Mutating a minibinder against 5-carboxymethyl-2-hydroxymuconate isomerase

The target is 5-carboxymethyl-2-hydroxymuconate isomerase from Gammaproteobacteria.

Target sequence: MPHFIMEYSANLEDDLDIPGLFEKLNETAIGTGVFPIGGIRTRAVRCDHFRIGEGDPDNTFVHLTAKVGSGREPEVLKAACDKIFETFTQCLQPTFDKRWMSIGFEMIELHPERNYRMNNIHKKLAEKK

Starting binder sequence: SMQAKVDAALKNPDLRKVYEDYFGIPPVPGAYSNDEIRDLVAQARKRGLERELRDYIGDRFFN

This is the structural model for those sequences.
Amino acid sequence: MPHFIMEYSANLEDDLDIPGLFEKLNETAIGTGVFPIGGIRTRAVRCDHFRIGEGDPDNTFVHLTAKVGSGREPEVLKAACDKIFETFTQCLQPTFDKRWMSIGFEMIELHPERNYRMNNIHKKLAEKK
Amino acid sequence: SMQAKVDAALKNPDLRKVYEDYFGIPPVPGAYSNDEIRDLVAQARKRGLERELRDYIGDRFFN
């Protein structure tokens, strides 16, 4: 069930290939073996108002949050996080080389009980086999 | 632990097939979220395997 939520400063709009980045991120998440494809929901949020460091308007940021269902072993989550961050930074490297840029990533386990779902995408995919 | 109980359950071929048919991936030890266990219970129920699953993982996810 991961939500991948990428917040980015609006001054990166012309630098990022967001659909391509999301394709690579989702491929990596699936490739970990931890996240079934029917649960992955990846999206971006453009931040039109931001201040980074000393306030230079040419400073940029990208931050990825993964919200995942609770209960998995910590070592499993750490291994998945390492692979996801590796893909994330590899995709962002060309922009990072040209801009002043802060890249961050955090995985958050959702509450074990107060996490509600109604999702029929697993069913859709299972029926197409 | 619940992870170990689920892993043991998924060594049963019938329950493993329920899991793989629904999630489209093989089970990975230690990687079973609580919401995926709830989905597995619902799928096992539809296939008449609820009691088999319950025997492995106990009552926690059964109403």
């Amino acid at each position: 069930m991961p939500h991948f939520i990428m917040e980015y400063s609006a001054n990166l709009e012309d630098d990022l290939d967001i659909p391509g980045l999301f394709e690579k991120l989702n491929e990596t998440a699936i490739g970990t073996g931890v996240f079934p494809i029917g649960g992955i929901r990846t999206r971006a949020v453009r931040c039109d108002h931001f201040r980074i460091g000393e306030g230079d308007p040419d400073n940029t940021f990208v931050h990825l949050t993964a919200k995942v269902g609770s209960g998995r072993e910590p070592e499993v989550l750490k291994a998945a996080c390492d692979k996801i961050f590796e893909t994330f930074t590899q995709c962002l490297q060309p922009t990072f080389d040209k801009r002043w840029m802060s890249i961050g990533f955090e995985m958050i386990e959702l509450h074990p009980e107060r996490n509600y779902r109604m999702n029929n995408i697993h069913k859709k995919l299972a029926e197409k086999k | 632990s619940m992870q170990a109980k689920v892993d043991a359950a998924l060594k049963n071929p019938d329950l493993r097939k329920v899991y793989e048919d629904y999630f489209g991936i093989p089970p990975v030890p230690g990687a079973y979220s609580n919401d995926e266990i709830r989905d597995l219970v619902a799928q096992a129920r539809k296939r008449g395997l609820e009691r088999e699953l319950r025997d492995y993982i106990g009552d926690r996810f059964f109403n």

Every structure and outcome here is computed, so each change in binding is a prediction rather than a measurement.

What does G30E do to the starting design? The binder's G30 lies in a loop, where its backbone hydrogen-bonds to the backbone of target E73.

Result: A large predicted loss. The mutant cannot be placed reliably on the target. This loop may depend on glycine's small size or its freedom to adopt unusual backbone angles.

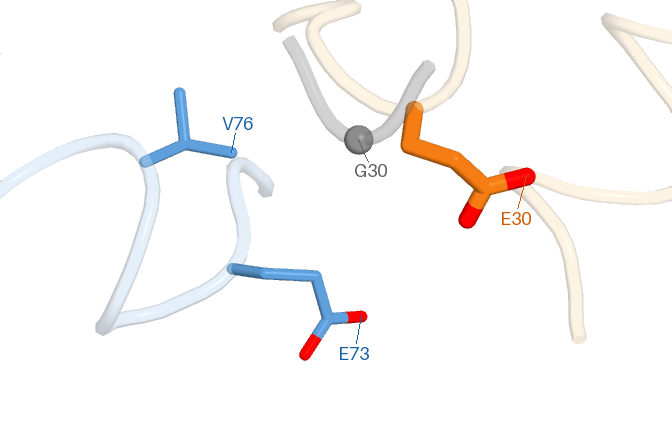
G30E beside target E73 and V76, with the old side chain gray, the new one orange and target residues blue. Dashes in these pictures mark polar contacts in a single prediction; only those that persist from model to model count as bonds in the text.

How does Y32T fare? The binder's Y32, in the same loop, only grazes target G71 and R72.

Result: Predicted affinity increases, and this mutant becomes the current lead. T32 has just a faint contact with target R72, while binder Q3 now rests against target G71. Removing a bulky, little-used ring may let nearby residues settle.

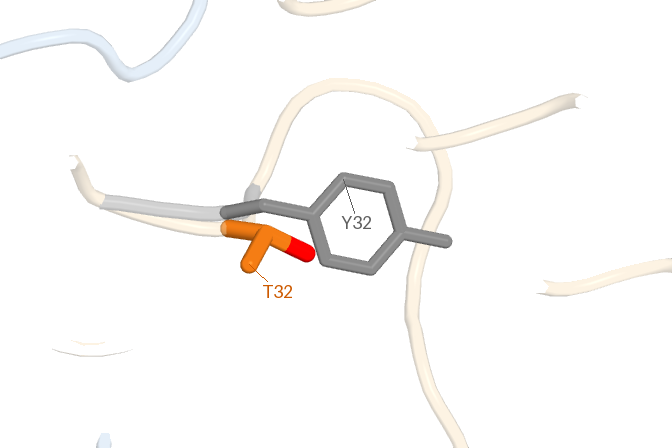
Y32T, with no target residue near enough to draw.

What happens when D21Q, Y22T and D35Y come together? In the binder's second helix, D21 brushes target A126 and K129, and Y22 lies against target H122. In the third, D35 contacts target M1, hydrogen-bonds to target N115, and holds target R117 through a salt bridge and a backbone hydrogen bond.

Result: The mutant is far inferior by the score. Q21 and T22 only skim target A126 and H122, respectively. Y35 keeps the hydrogen bonds and reaches target G69, but loses the salt bridge. The missing charge or the missing ring at 22 could be responsible, though no mutation is isolated.

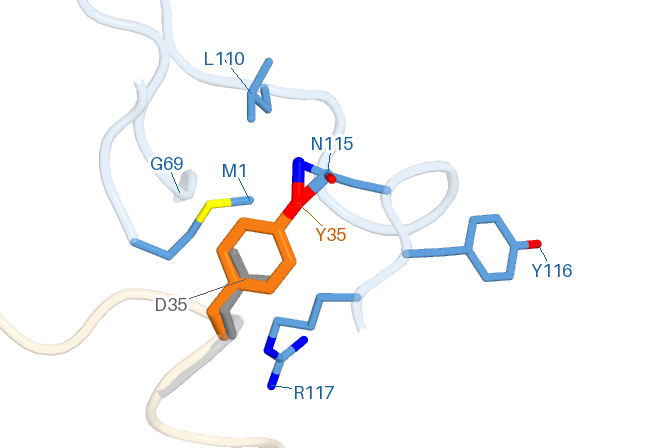
D35Y among target M1, G69, N115 and R117.

What is the effect of P26T? This binder loop proline has no lasting contact with the target.

Result: The mutation is predicted to be tolerated, with essentially no change, and is not kept. T26 grazes target G33, apparently too lightly to matter.

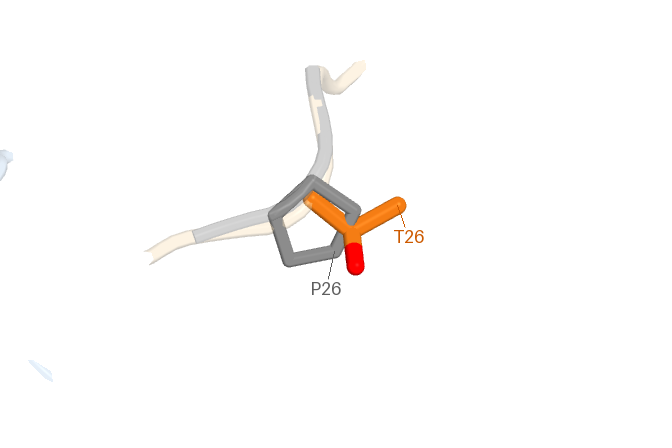
P26T, with no target residue within drawing range.

What does Q43E do? The binder's Q43 is in the third helix and does not consistently touch the target.

Result: Predicted affinity is about unchanged, and the current lead stays. E43 also makes no regular contact, which probably explains why the added charge matters little.

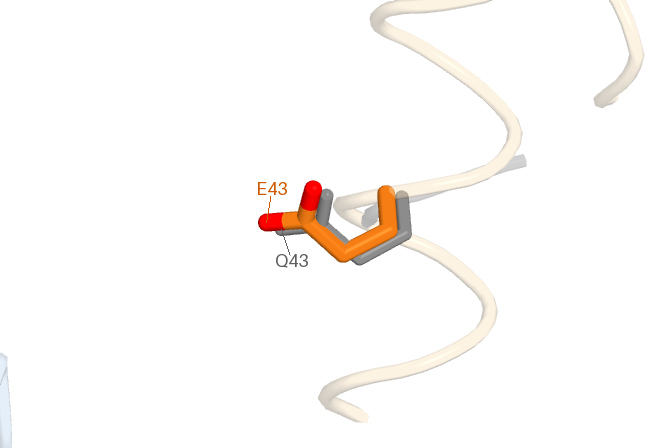
Q43E, with no target residue close enough to show.

How does S33T fare? The binder's loop residue S33 sits against target G69 and R72.

Result: The mutant is level by the score and is not adopted. T33 also touches target S70, and binder V28 meets target V34, but binder Q3 loses its packing with target G71, as does binder E36 with target P36. These changes may cancel out.

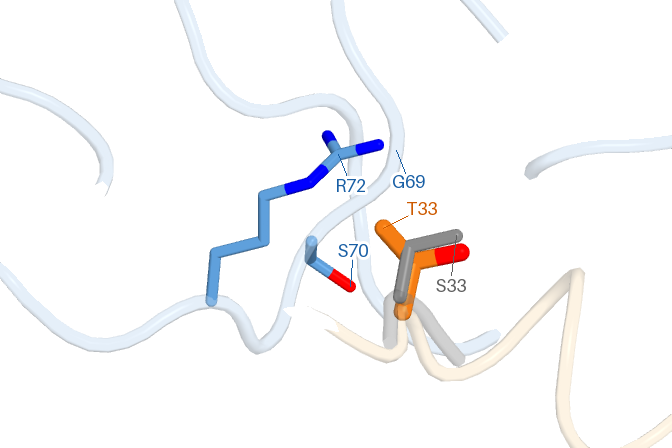
S33T beside target G69, S70 and R72.

What follows from S1D, N34S and R38L together? The binder's S1 brushes target E73. In its third helix, N34 hydrogen-bonds to target S70, while R38 bonds to the backbone of target P112 and forms a salt bridge with target E113.

Result: The combination is predicted to impair binding. S34 still bonds to target S70, but D1 brings negative charge near target E73, L38 loses the arginine's contacts, and binder D35 loses its bond to target N115. Repulsion and lost polar contacts plausibly outweigh new packing by binder V28 and A31.

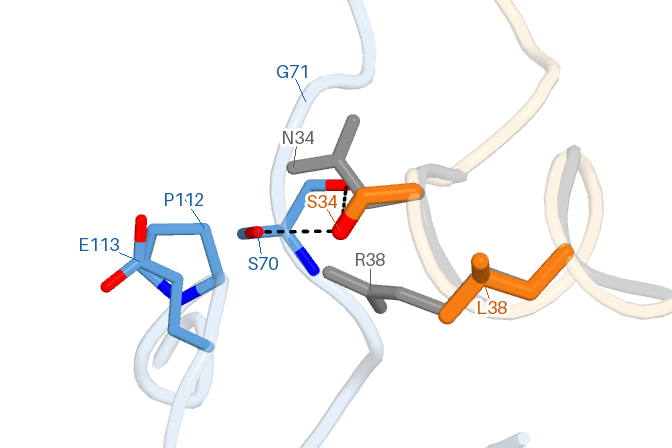
N34S and R38L with target S70, G71, P112 and E113.

What about A31G, N34P and D35E? The binder's loop residue A31 rests against target V34, and its backbone bonds to target R72. Binder N34 bonds to target S70, and binder D35 engages target M1, N115 and R117.

Result: Predicted affinity decreases sharply, and no dependable bound structure emerges. Glycine removes a packing methyl group, proline removes a backbone hydrogen-bond donor, and glutamate moves the charge outward. Any of these could disturb the fit.

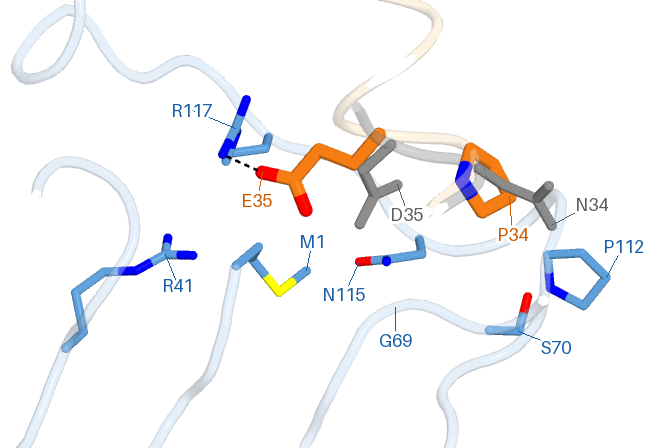
D35E and N34P near target M1, S70, N115 and R117.

How do Y22Q, G30A and A31G fare together? Binder Y22 lies against target H122, while binder G30 and A31 make backbone bonds to target E73 and R72, with A31 also touching target V34.

Result: The set is predicted to be severely damaging, and the binder's placement is uncertain. Losing the aromatic ring or reshaping the loop could be the cause, but these cannot be separated.

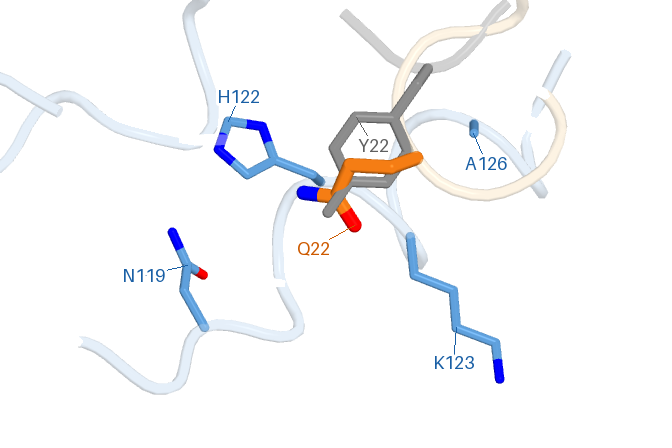
Y22Q near target N119, H122, K123 and A126.

What does G30T do? It puts a branched side chain on the binder loop glycine whose backbone pairs with that of target E73.

Result: A predicted loss. T30 keeps the backbone bond and leans against target E73. Binder V28 and A31 gain contacts with target V34 and V76, while binder Q3 loses its packing with target G71. As with G30E, the loop may accommodate a side chain poorly, despite the extra contacts here.

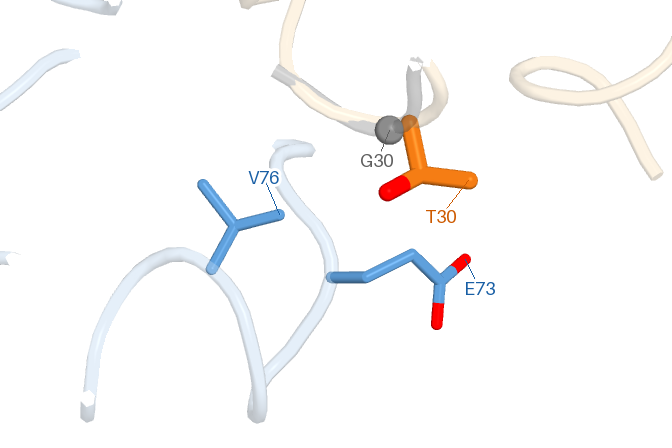
G30T beside target E73 and V76.

What happens with I25Q, E36Y and Q43E? The binder's loop residue I25 and third-helix residue E36 both touch target P36, and binder E36 forms a salt bridge with target R72. Binder Q43 has no regular partner.

Result: The mutant is superior by the score and becomes the current lead, adding all three mutations to Y32T. Both Q25 and Y36 retain contact with target P36, and they hydrogen-bond to the backbones of target G33 and M1, respectively. Y36 also lies against target H122. Target R72 loses its salt bridge but gains a bond from binder S33, and binder D35 loses its bond to target N115. Since Q43E alone is neutral on the earlier lead, the gain probably comes from position 25, 36 or both, whose side chains now combine packing with hydrogen bonding.

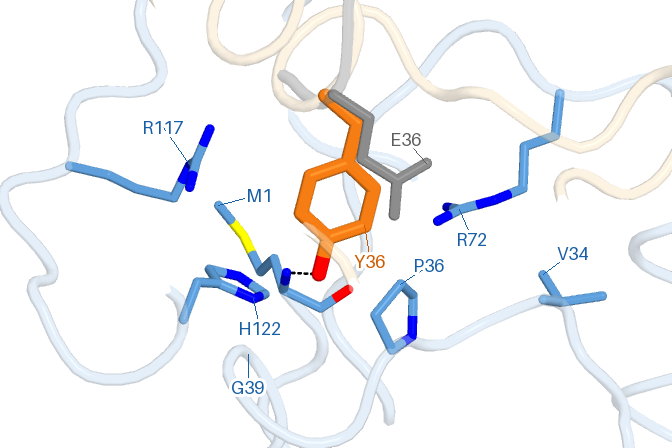
E36Y among target M1, P36, R72 and H122.

What does P26T do in this new background? The binder's loop proline still has no lasting target contact.

Result: This time it is predicted to be advantageous, and it joins the current lead. T26 makes no regular contact itself, but neighboring Q25 now nestles against target G33. Replacing proline may help the glutamine settle, which would explain the lack of benefit when position 25 is isoleucine.

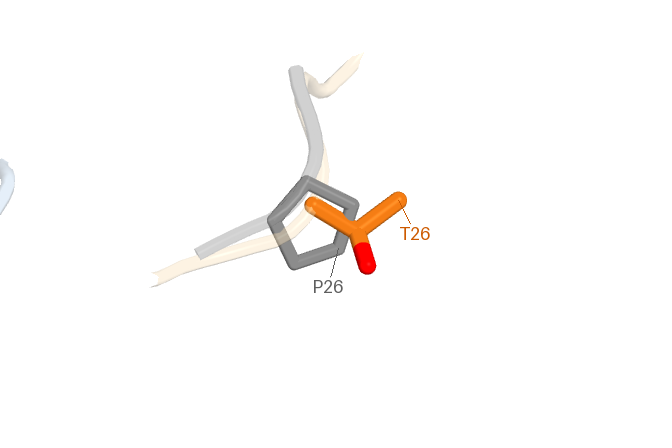
P26T, with no target residue near enough to appear.

How does S33Q fare? It lengthens the binder loop residue that sits against target G69 and R72.

Result: Predicted affinity decreases. Q33 hydrogen-bonds to target R72 and the backbone of target M1. However, binder D35 loses its salt bridge with target R117, binder R38 its bond to target P112, and binder Q3 its contact with target R72. Glutamine may shift the interface in a way that the smaller threonine does not.

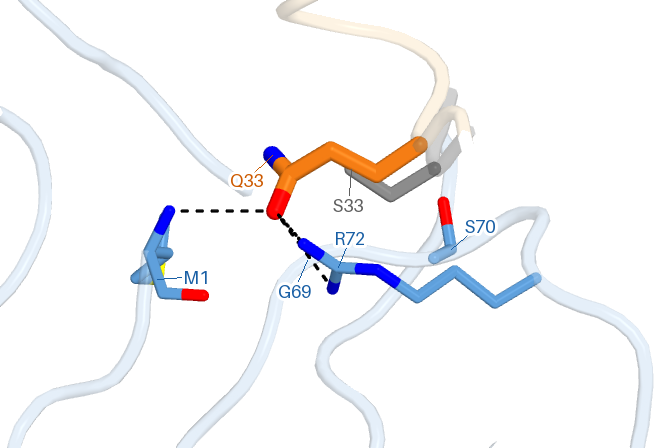
S33Q among target M1, G69, S70 and R72.

What is the effect of G24E? The binder's G24, in the loop after the second helix, only brushes target K129.

Result: A large predicted loss, although E24 contacts target L125 and A126 and bonds to the latter's backbone. The contacts do not explain this outcome; the turn may need glycine's flexibility.

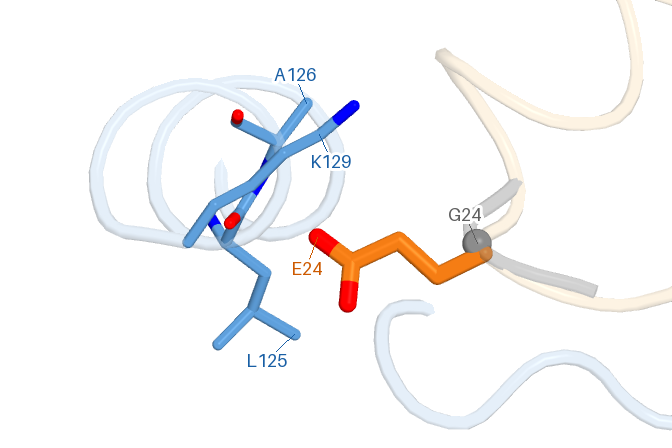
G24E beside target L125, A126 and K129.

What does R38I do? In the current lead, this third-helix arginine hydrogen-bonds to the backbone of target P112.

Result: The mutant is inferior by the score. I38 merely grazes target R117. A short, nonpolar side chain cannot supply the hydrogen bond, a likely cause that also fits the mutant containing R38L.

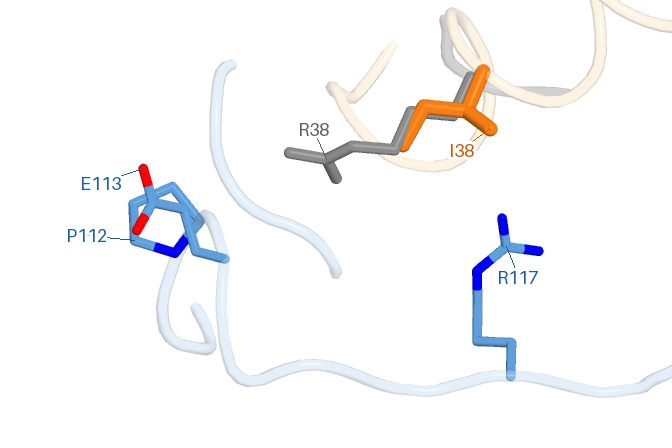
R38I near target P112, E113 and R117.

What about G24D? It places a shorter acid than glutamate at the binder loop glycine that skims target K129.

Result: The mutation is predicted to impair binding greatly. D24 forms a salt bridge with target K129, but binder Q25 and Y36 lose their packing with target G33 and H122, respectively. Both acids do badly despite new contacts, suggesting that the loop's shape matters more, though negative charge itself could contribute.

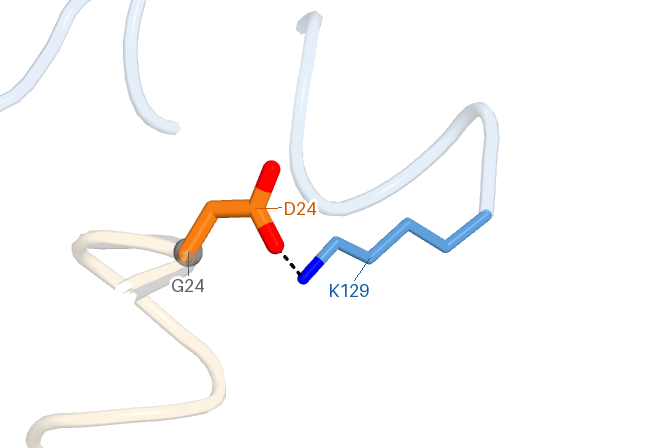
G24D beside target K129.

How does Q25R fare? The binder's loop residue Q25 touches target G33 and P36 and hydrogen-bonds to the backbone of that glycine.

Result: Predicted affinity decreases steeply. R25 keeps the packing, but its hydrogen bond goes to the backbone of target I30. Arginine may be too long, or its charge unwelcome on this largely nonpolar patch, though the contacts alone hardly explain so large a loss.

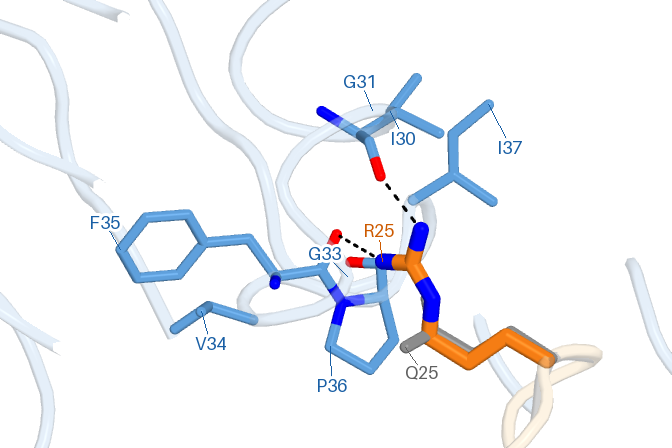
Q25R among target I30, G33, V34 and P36.

The best design overall carries I25Q, P26T, Y32T, E36Y and Q43E. It is far superior to the start by the score, and its interface is predicted with confidence.

Final binder sequence: SMQAKVDAALKNPDLRKVYEDYFGQTPVPGATSNDYIRDLVAEARKRGLERELRDYIGDRFFN

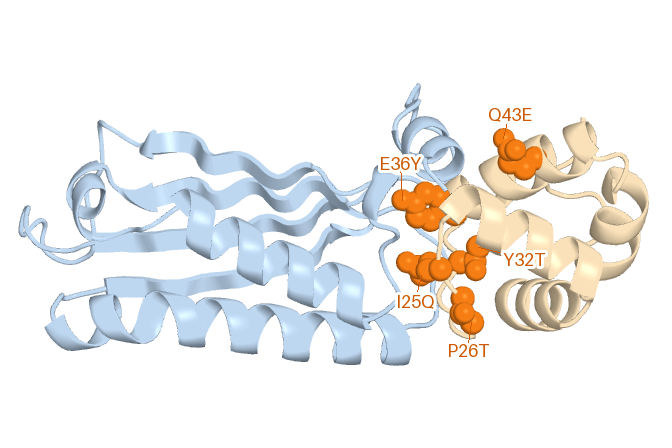
The whole final complex, with the target pale blue, the binder pale orange and side chains that differ from the start as orange spheres.

What does this target want from a binder? The predictions favor a close, hydrogen-bonded fit along target G69 to E73, supplied by binder Q3, G30, A31, S33 and N34. Small residues suit the binder loop here: glycine at 30, alanine at 31, threonine rather than tyrosine at 32, and serine or threonine at 33.

Around target G33, P36 and H122, they favor aromatic rings at binder 22, 23 and 36, with glutamine at 25 and threonine beside it. On the binder's third helix, they favor acids at 35 and 39 facing target R117, and arginine at 38 reaching the backbone of target P112. Several of these preferences rest on combined mutations, and those at 3, 23 and 39 on modelled contacts alone.

The predictions argue against acids at binder 24, replacing the glycine at 30, arginine at 25, glutamine at 33 and nonpolar residues at 38. Added contacts seem to help only when the loop's shape and the surrounding interface are largely preserved.